Engineer: The target is the arabinose operon regulatory protein, or possibly one domain of it.

Its sequence is: MPNQDKNIKRSKEILTSYFAFLDQHIDDVVQGRVPEFMELNQIARELAVSHQHLSDTIQQETGHHPCHFYDEKIIDQAKKLLKETEVPIAQVAMQLTYDPSNFSKFFKKWTGQTPGNFRKSISDQ

The starting design, a 66-residue minibinder, is: GKSVEELLEELKNEPDGPDIYYQYREMREIFEAPDDDDEDNSEEARERRERWLARRLRRIIADLQQ

Modelled complex:
């Protein structure tokens, strides 16, 4: 019983720490404070857990792989840049460390539309 | 240098690599999917996308081998 309760508390700490890390790290990339996104093995190391333990914990707590939230938060940041600035699509991609062509395909996969069409749809409202 | 396919195979065989391998294989499929109105279907654009992937995969493999 006490070990189960400690494991539940630890799992929620890992989840909270992962989301907090993602939010800060993605902002660091966008602002140019770090040059590239970390991979999950590097994030796990920063959180002092194994890669497998991070993945298992996030899956258990949320029903999703850790990359689901990472991609979602990157897309949210991309949407923010597209909505709140007028910088070229290619510059948005480069701030997120994507080649512009890769970014367009990534963005369309997750949102259903290209970055250019997303920005246009907001302007037309 | 090694192709993205060769780097993915190397990654798949690292002790802690398979989860990252599946992530990057799926990402490559997204980048390679034909798109009706995507003017980035040129061979030059495809090569840029592959070079971007290869660079990231080489970094990951180097980190895992440390």
């Amino acid at each position: 019983m006490p070990n189960q309760d400690k494991n539940i508390k630890r799992s929620k700490e890992i989840l909270t720490s992962y989301f907090a890390f993602l939010d800060q790290h993605i902002d660091d990339v966008v602002q140019g404070r770090v040059p590239e996104f970390m991979e999950l093995n590097q994030i796990a190391r920063e959180l002092a857990v194994s890669h497998q333990h991070l993945s298992d914990t996030i899956q258990q707590e949320t029903g999703h792989h850790p990359c689901h939230f990472y991609d979602e938060k990157i897309i949210d940041q991309a949407k923010k840049l597209l909505k709140e600035t007028e910088v070229p699509i290619a510059q948005v991609a480069m701030q997120l460390t994507y080649d512009p062509s890769n970014f367009s395909k990534f963005f369309k996969k997750w949102t259903g539309q290209t970055p250019g069409n997303f920005r246009k749809s907001i302007s037309d409202q | 240098g090694k192709s993205v396919e060769e780097l993915l195979e190397e990654l798949k065989n690292e002790p802690d690599g398979p989860d990252i391998y599946y992530q990057y294989r799926e990402m490559r499929e997204i980048f390679e999917a034909p798109d009706d109105d995507d003017e980035d279907n040129s061979e030059e654009a495809r090569e840029r996308r592959e070079r971007w992937l290869a660079r990231r995969l080489r970094r990951i493999i180097a980190d895992l081998q440390q």

What is the site like?

Analyst: It is mostly helical, running from the target's Glu36, Glu39 and Asn41, past His51, His65 and Cys67, to Tyr98, Asn102 and several lysines. All structures and outcomes here are computed predictions, untested by experiment. Each candidate is built on and compared with the template, meaning the best design so far.

Engineer: The first candidate changes isoleucine 30 to leucine and phenylalanine 31 to serine in helix 2, with arginine 48 to leucine and arginine 49 to glycine in helix 3. What happens?

Analyst: Predicted affinity decreases sharply. The old residues touch the target's Ser101, Asn102, Lys105 and Lys109 and form a salt bridge with its Asp99, whereas the candidate cannot be placed reliably. Losing so much side chain probably strips that patch, but no single replacement can be blamed.

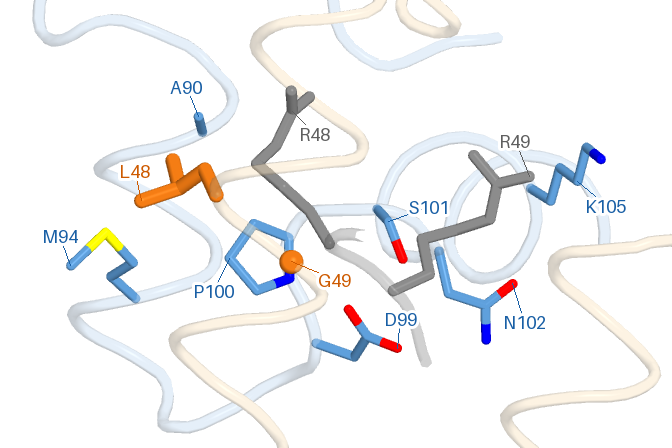
Arginine 49 to glycine and arginine 48 to leucine near target Asp99, Ser101, Asn102 and Lys105, with old side chains gray, new ones orange and target residues blue. In every panel, a dashed line is a polar contact in that particular model; the text follows the consensus of the predictions, so the two can differ.

Engineer: What about asparagine 41 to proline, in the binder's loop between those helices?

Analyst: It is predicted to weaken binding greatly. The asparagine only grazes target Lys105, so contacts don't explain why the binder's placement becomes uncertain. Proline may restrict the loop's shape.

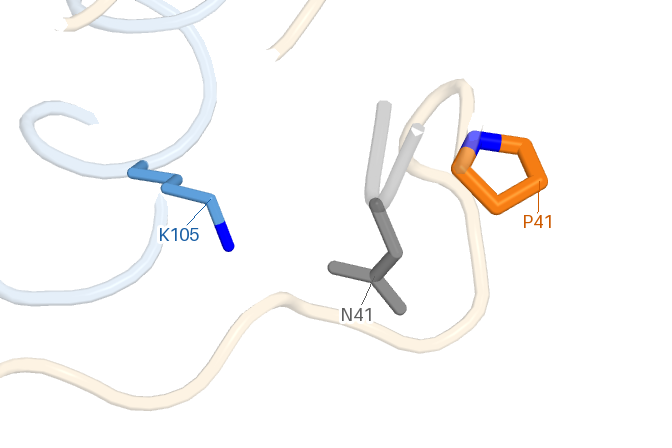
Asparagine 41 to proline, overlaid on the template's pose near target Lys105.

Engineer: Next come proline 15 to isoleucine and aspartate 36 to glutamate in loops, with isoleucine 20 to valine and glutamate 26 to glutamine in helix 2.

Analyst: Predicted affinity increases, and this becomes the template. Binder position 26, previously without a lasting contact, now hydrogen bonds to target Asp71 and Lys109. Glutamine can donate a hydrogen bond to an aspartate that glutamate would repel. The binder's longer Glu36 gains a salt bridge with target Lys108, Val20 gives up packing on target Asn41 and His51, and position 15 stays out of contact. As the pose shifts, binder Tyr22 gains target His65, Cys67 and Asp71, while Tyr24 loses target Glu39. Credit cannot be divided among the four replacements.

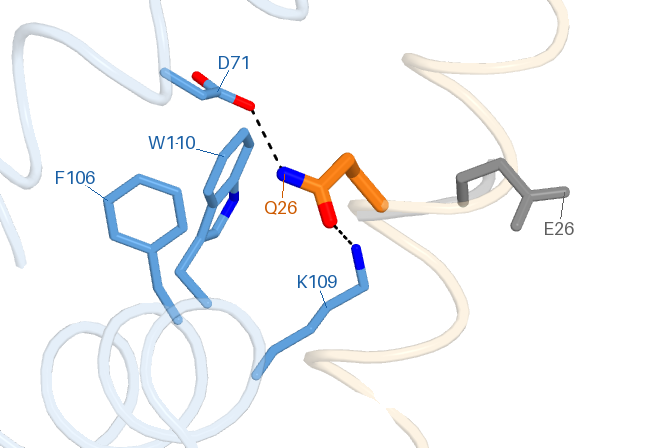
Glutamate 26 to glutamine beside target Asp71, Phe106, Lys109 and Trp110.

Engineer: And aspartate 63 to asparagine, near the end of helix 3?

Analyst: This is expected to be a weaker binder. Binder Asp63 hydrogen bonds to the backbone of target Leu40, Asn41 and Gln42, while asparagine bonds only to Asn41. A carboxylate probably suits that run of backbone NH groups better because both its oxygens accept hydrogen bonds.

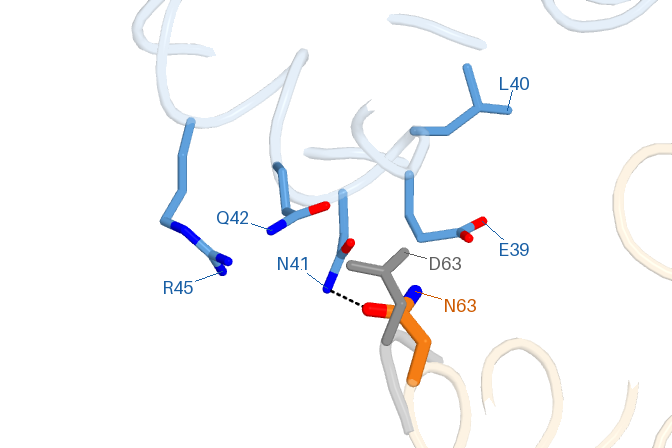
Aspartate 63 to asparagine beside target Leu40, Asn41 and Gln42.

Engineer: How does methionine 27 to leucine, in helix 2, fare?

Analyst: It is predicted to strengthen binding and is carried into the template. Neither side chain touches the target consistently, so the effect looks indirect, perhaps through how helix 2 settles. Binder Pro18, Tyr22 and Gln26 gain contacts with target His65, Trp110 and Phe106, respectively, although two binder loop residues each lose a contact.

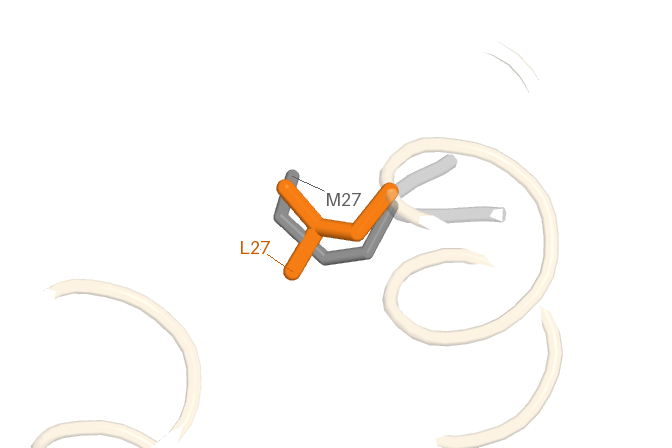
Methionine 27 to leucine, with no target residue near enough to draw.

Engineer: Take aspartate 19 to threonine and glutamine 26 to glutamate in helix 2, with leucine 53 to glutamine and arginine 59 to glutamine in helix 3.

Analyst: Predicted affinity decreases greatly, and no dependable pose emerges. In the template, Asp19 hydrogen bonds to the target's His51, His65 and Cys67 backbone, Gln26 bonds to target Asp71, and Arg59 pairs with target Glu39, while Leu53 is peripheral. Removing two interacting charges and putting an acid near Asp71 could each contribute.

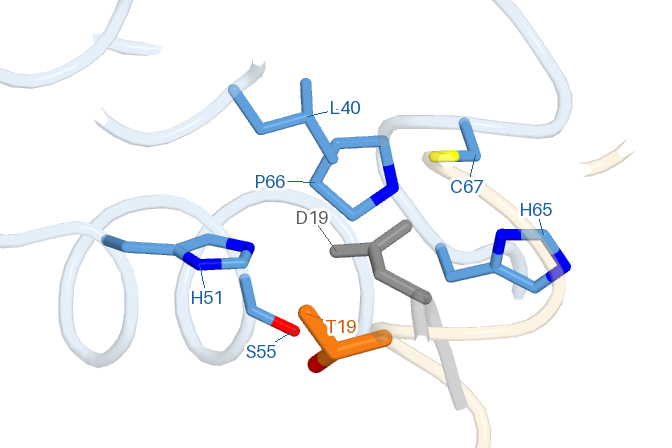
Aspartate 19 to threonine, overlaid on the template's pose near target His51, His65 and Cys67.

Engineer: What does arginine 25 to isoleucine do in helix 2?

Analyst: Binding is predicted to weaken. The arginine merely brushes target Lys109, and isoleucine makes no lasting contact. However, binder Pro18, Tyr22 and Gln26 lose the contacts that arrived with Leu27, suggesting a small change in how the helix sits.

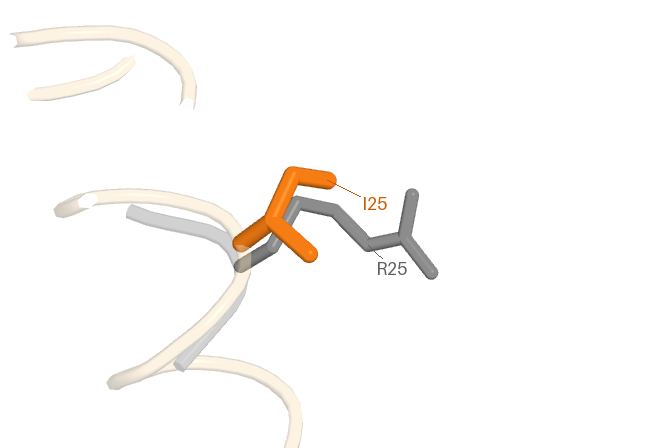
Arginine 25 to isoleucine, with no target residue close enough to show.

Engineer: Suppose aspartate 19 goes to leucine, along with arginine 56 to lysine, arginine 59 to tryptophan and aspartate 63 to leucine in helix 3.

Analyst: A much weaker binder is expected, with no reliable placement. Leucine side chains cannot make the hydrogen bonds of either aspartate, and both arginines that pair with target Glu39 are replaced. These polar patches seem ill suited to hydrophobic groups, though the individual effects are unresolved.

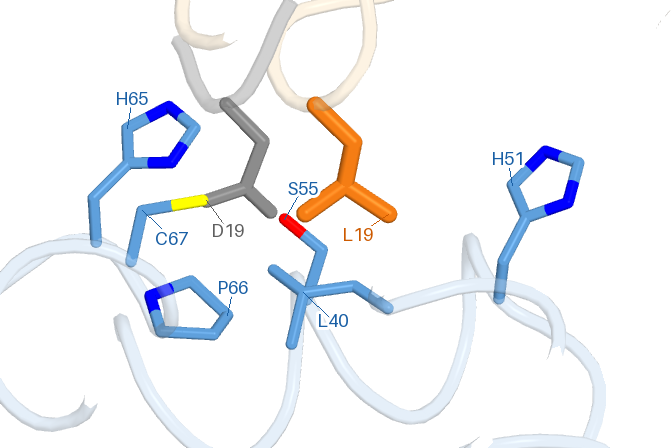
Aspartate 19 to leucine among target Leu40, His51, His65 and Cys67.

Engineer: How about glutamine 26 to asparagine and isoleucine 30 to alanine in helix 2, alanine 33 to glycine just beyond it, and glutamine 66 to histidine at the binder's tail?

Analyst: Together they decrease predicted affinity sharply. The binder's shorter Asn26 lies against target Tyr98 and Phe106 but lacks the hydrogen bond to Asp71. Where Ile30 rests on target Asn102, Lys105 and Phe106, alanine hardly reaches Asn102. Gly33 trades packing on target Lys105 for a backbone hydrogen bond, His66 has no stable partner, and the pose shifts. Lost reach and bulk along helix 2 are plausible causes.

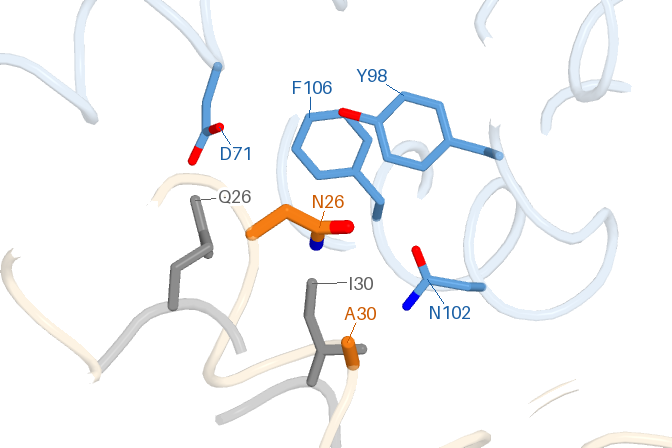
Glutamine 26 to asparagine and isoleucine 30 to alanine near target Asp71, Tyr98, Asn102 and Phe106, with the old binder overlaid on the new pose.

Engineer: What does the binder's asparagine 41 to proline do on the current template?

Analyst: Predicted affinity decreases. Neither residue holds onto the target, but binder Asp19 and Tyr22 lose hydrogen bonds to target His65 and Trp110, respectively. That again fits an indirect effect of a constrained loop.

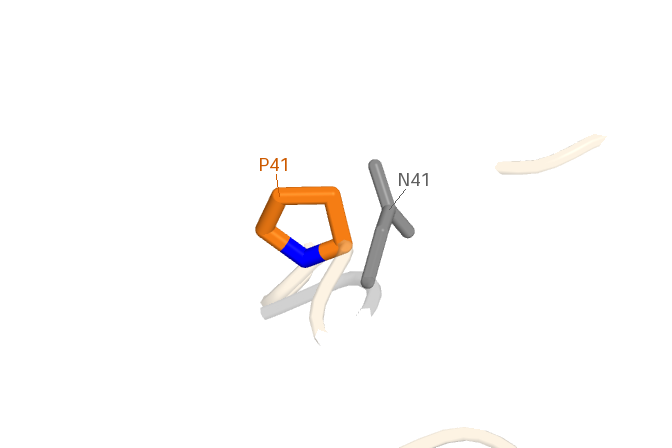
Asparagine 41 to proline, with no target residue within drawing range.

Engineer: And arginine 49 to tyrosine, in helix 3?

Analyst: It is predicted to weaken binding greatly. Binder Arg49 lies against target Ser101 and Asn102, close to the like charge of Lys105. Tyrosine removes that repulsion, yet the pose becomes uncertain. The spot may need a long, flexible, polar side chain.

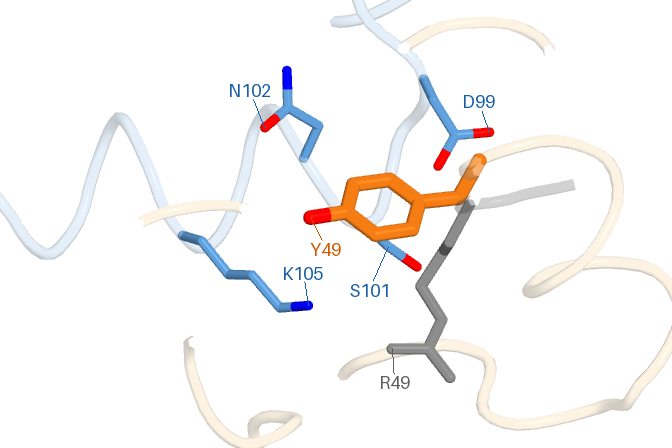
Arginine 49 to tyrosine near target Asp99, Ser101, Asn102 and Lys105.

Engineer: Another candidate combines aspartate 19 to histidine, isoleucine 30 to leucine, arginine 48 to asparagine and aspartate 63 to asparagine.

Analyst: That is expected to be a weaker binder. Binder His19 keeps a hydrogen bond to target His65 but loses those to His51 and the Cys67 backbone, and Asn63 loses its grip on the target backbone. Leu30 preserves the old packing, and position 48 still only skims target Asp99. The aspartates are the likelier causes, especially as Asn63 is also unfavorable alone.

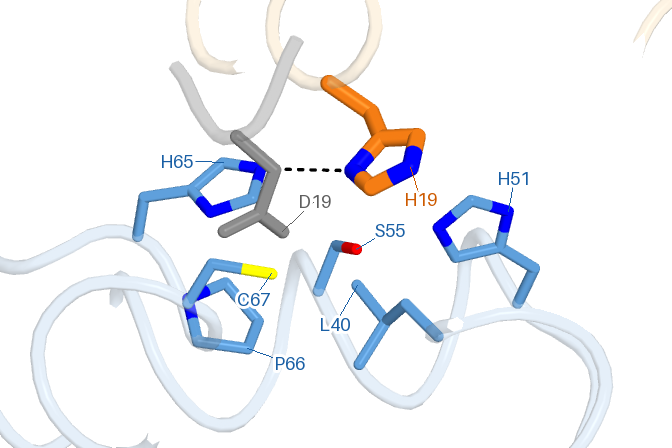
Aspartate 19 to histidine beside target Leu40, His51, His65 and Cys67.

Engineer: What follows from aspartate 19 to tyrosine, alanine 33 to tyrosine, tryptophan 52 to lysine in helix 3, and aspartate 63 to threonine?

Analyst: A large decrease in predicted affinity. The binder adopts a different pose, with Tyr19 away from the target's histidines and against its Phe37, Ile74, Tyr98 and Phe106. The other three positions lose their regular contacts, including those of Trp52 with target Thr97, Tyr98, Asp99 and Asn102. The new aromatic packing apparently cannot compensate.

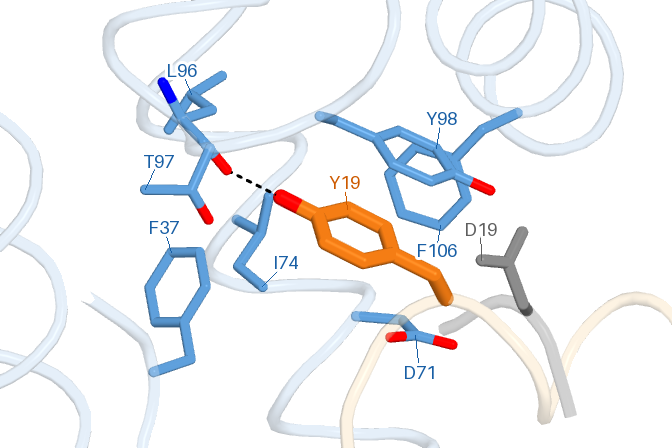
Aspartate 19 to tyrosine with target Phe37, Ile74, Tyr98 and Phe106, the old binder overlaid on the new pose.

Engineer: What about aspartate 63 to asparagine alone, now that the template has Leu27?

Analyst: Once more, binding is predicted to weaken. Binder Asn63 still touches target Glu39 and bonds to Asn41, but the bonds to the target's Asn41 and Gln42 backbone disappear. Binder Asp19 also loses target Pro66 and Cys67. The repeat supports a preference for the carboxylate.

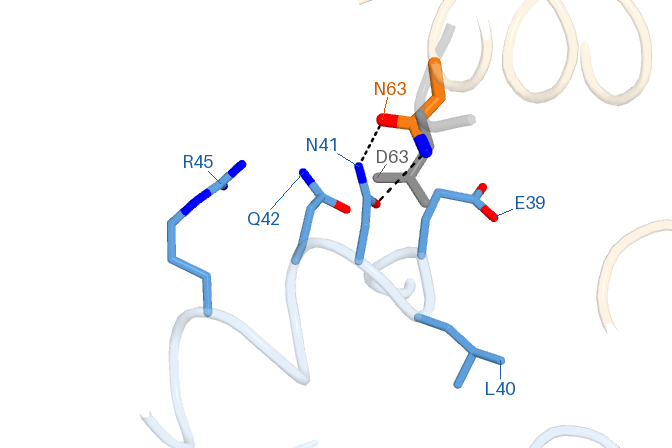
Aspartate 63 to asparagine near target Glu39, Asn41 and Gln42.

Engineer: And arginine 59 to lysine, one helical turn away?

Analyst: Predicted affinity decreases. Binder Arg59 leans on target Glu36, hydrogen bonds to the Phe37 backbone and forms a salt bridge with Glu39. Lysine offers only a salt bridge with target Glu36. Charge alone seems insufficient, probably because arginine's broad guanidinium group can engage several partners at once.

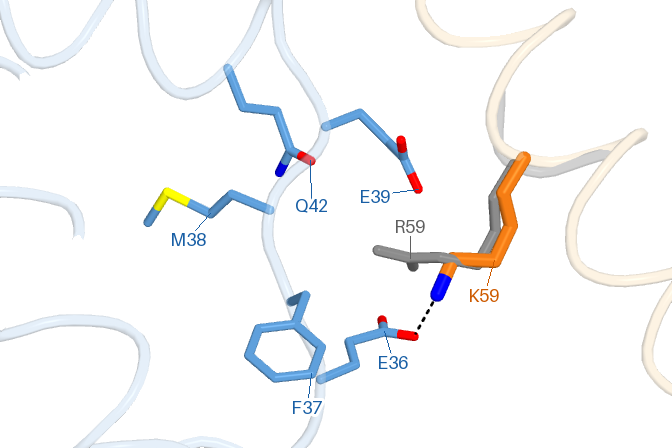
Arginine 59 to lysine beside target Glu36, Phe37 and Glu39.

Engineer: How does arginine 49 to tryptophan compare with the template?

Analyst: It is expected to be a far weaker binder. No trustworthy pose remains to show what replaces arginine's contacts with target Ser101 and Asn102. As with tyrosine, a rigid ring may fit poorly on this polar surface.

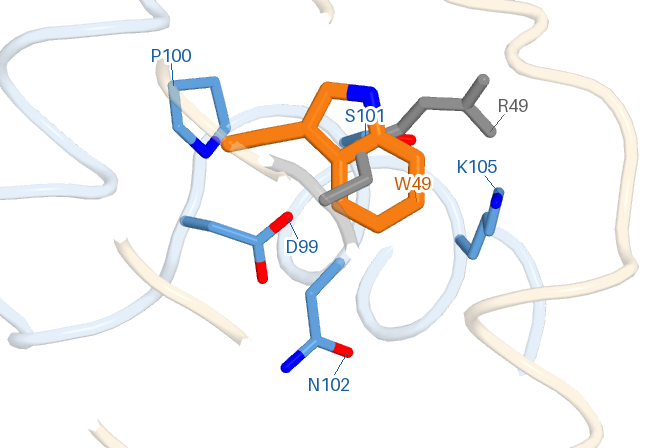
Arginine 49 to tryptophan near target Asp99, Ser101, Asn102 and Lys105.

Engineer: Consider proline 18 to asparagine, arginine 25 to glutamate and glutamate 29 to tryptophan in helix 2, plus tryptophan 52 to leucine.

Analyst: Predicted affinity decreases steeply. Binder Asn18 loses proline's packing on target His65, and Glu25 has no lasting partner. Trp29 rests on target Lys105 and Lys109 but gives up the salt bridge to the latter. Leu52 retains only target Asp99, losing Tyr98, Asn102 and the hydrogen bond to the Thr97 backbone, which its side chain cannot donate. Any of these losses may contribute.

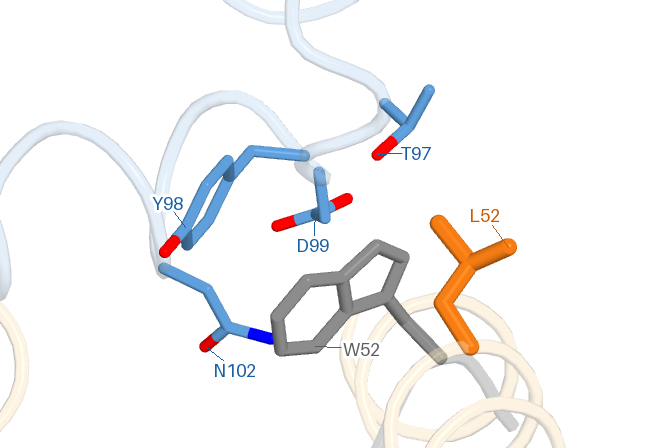
Tryptophan 52 to leucine beside target Thr97, Tyr98, Asp99 and Asn102.

Engineer: What about tyrosine 22 to phenylalanine in helix 2, glutamate 39 to aspartate in the binder's loop, arginine 56 to phenylalanine and arginine 59 to valine?

Analyst: The set is predicted to weaken binding greatly, leaving the pose unresolved. Phenylalanine lacks the hydroxyl through which Tyr22 can bond to target Asp71 and Trp110. Binder Glu39, which pairs with target Lys105, is shortened, and the target's own Glu39 loses both arginine partners. These effects cannot be separated.

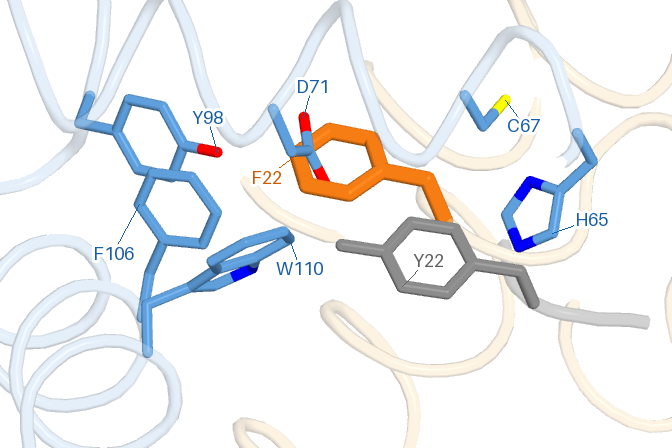
Tyrosine 22 to phenylalanine, overlaid on the template's pose near target His65, Cys67, Asp71 and Trp110.

Engineer: Which design is best overall?

Analyst: The template carrying proline 15 to isoleucine, isoleucine 20 to valine, glutamate 26 to glutamine, methionine 27 to leucine and aspartate 36 to glutamate. Its predicted affinity is far higher than the starting design's, and its interface is modelled with confidence.

Its sequence is: GKSVEELLEELKNEIDGPDVYYQYRQLREIFEAPDEDDEDNSEEARERRERWLARRLRRIIADLQQ

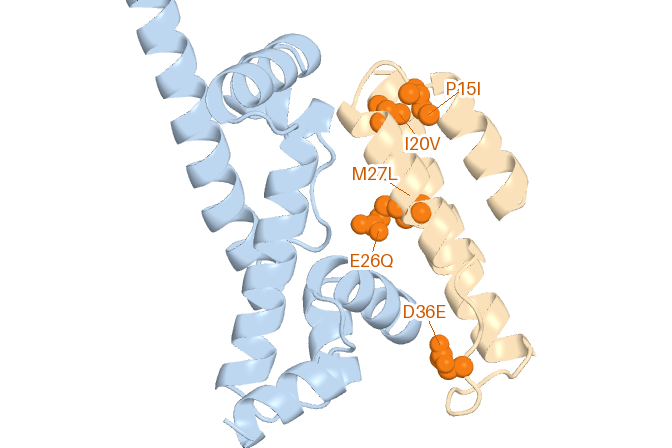
The whole final complex, with the target pale blue, the binder pale orange and side chains that differ from the start as orange spheres.

Engineer: So what does this target want from a binder?

Analyst: On helix 2, the predictions favor Asp19 against target His51 and His65, the hydrogen bond donors Tyr22 and Gln26 facing target Asp71, and hydrophobic bulk at position 30 against target Phe106, although the evidence for these comes from combined replacements. Leu27 appears to help indirectly.

On helix 3, they favor flexible Arg49 beside target Ser101 and Asn102, arginine over lysine at 59 for target Glu36 and Glu39, and aspartate over asparagine at 63 for the backbone around target Asn41. Combined replacements also point to keeping Trp52 on target Tyr98 and Arg56 beside target Glu39.

They disfavor aromatic rings at binder position 49, proline at 41, isoleucine at 25, and combinations that trade the interface's charged, hydrogen-bonding side chains for hydrophobic ones.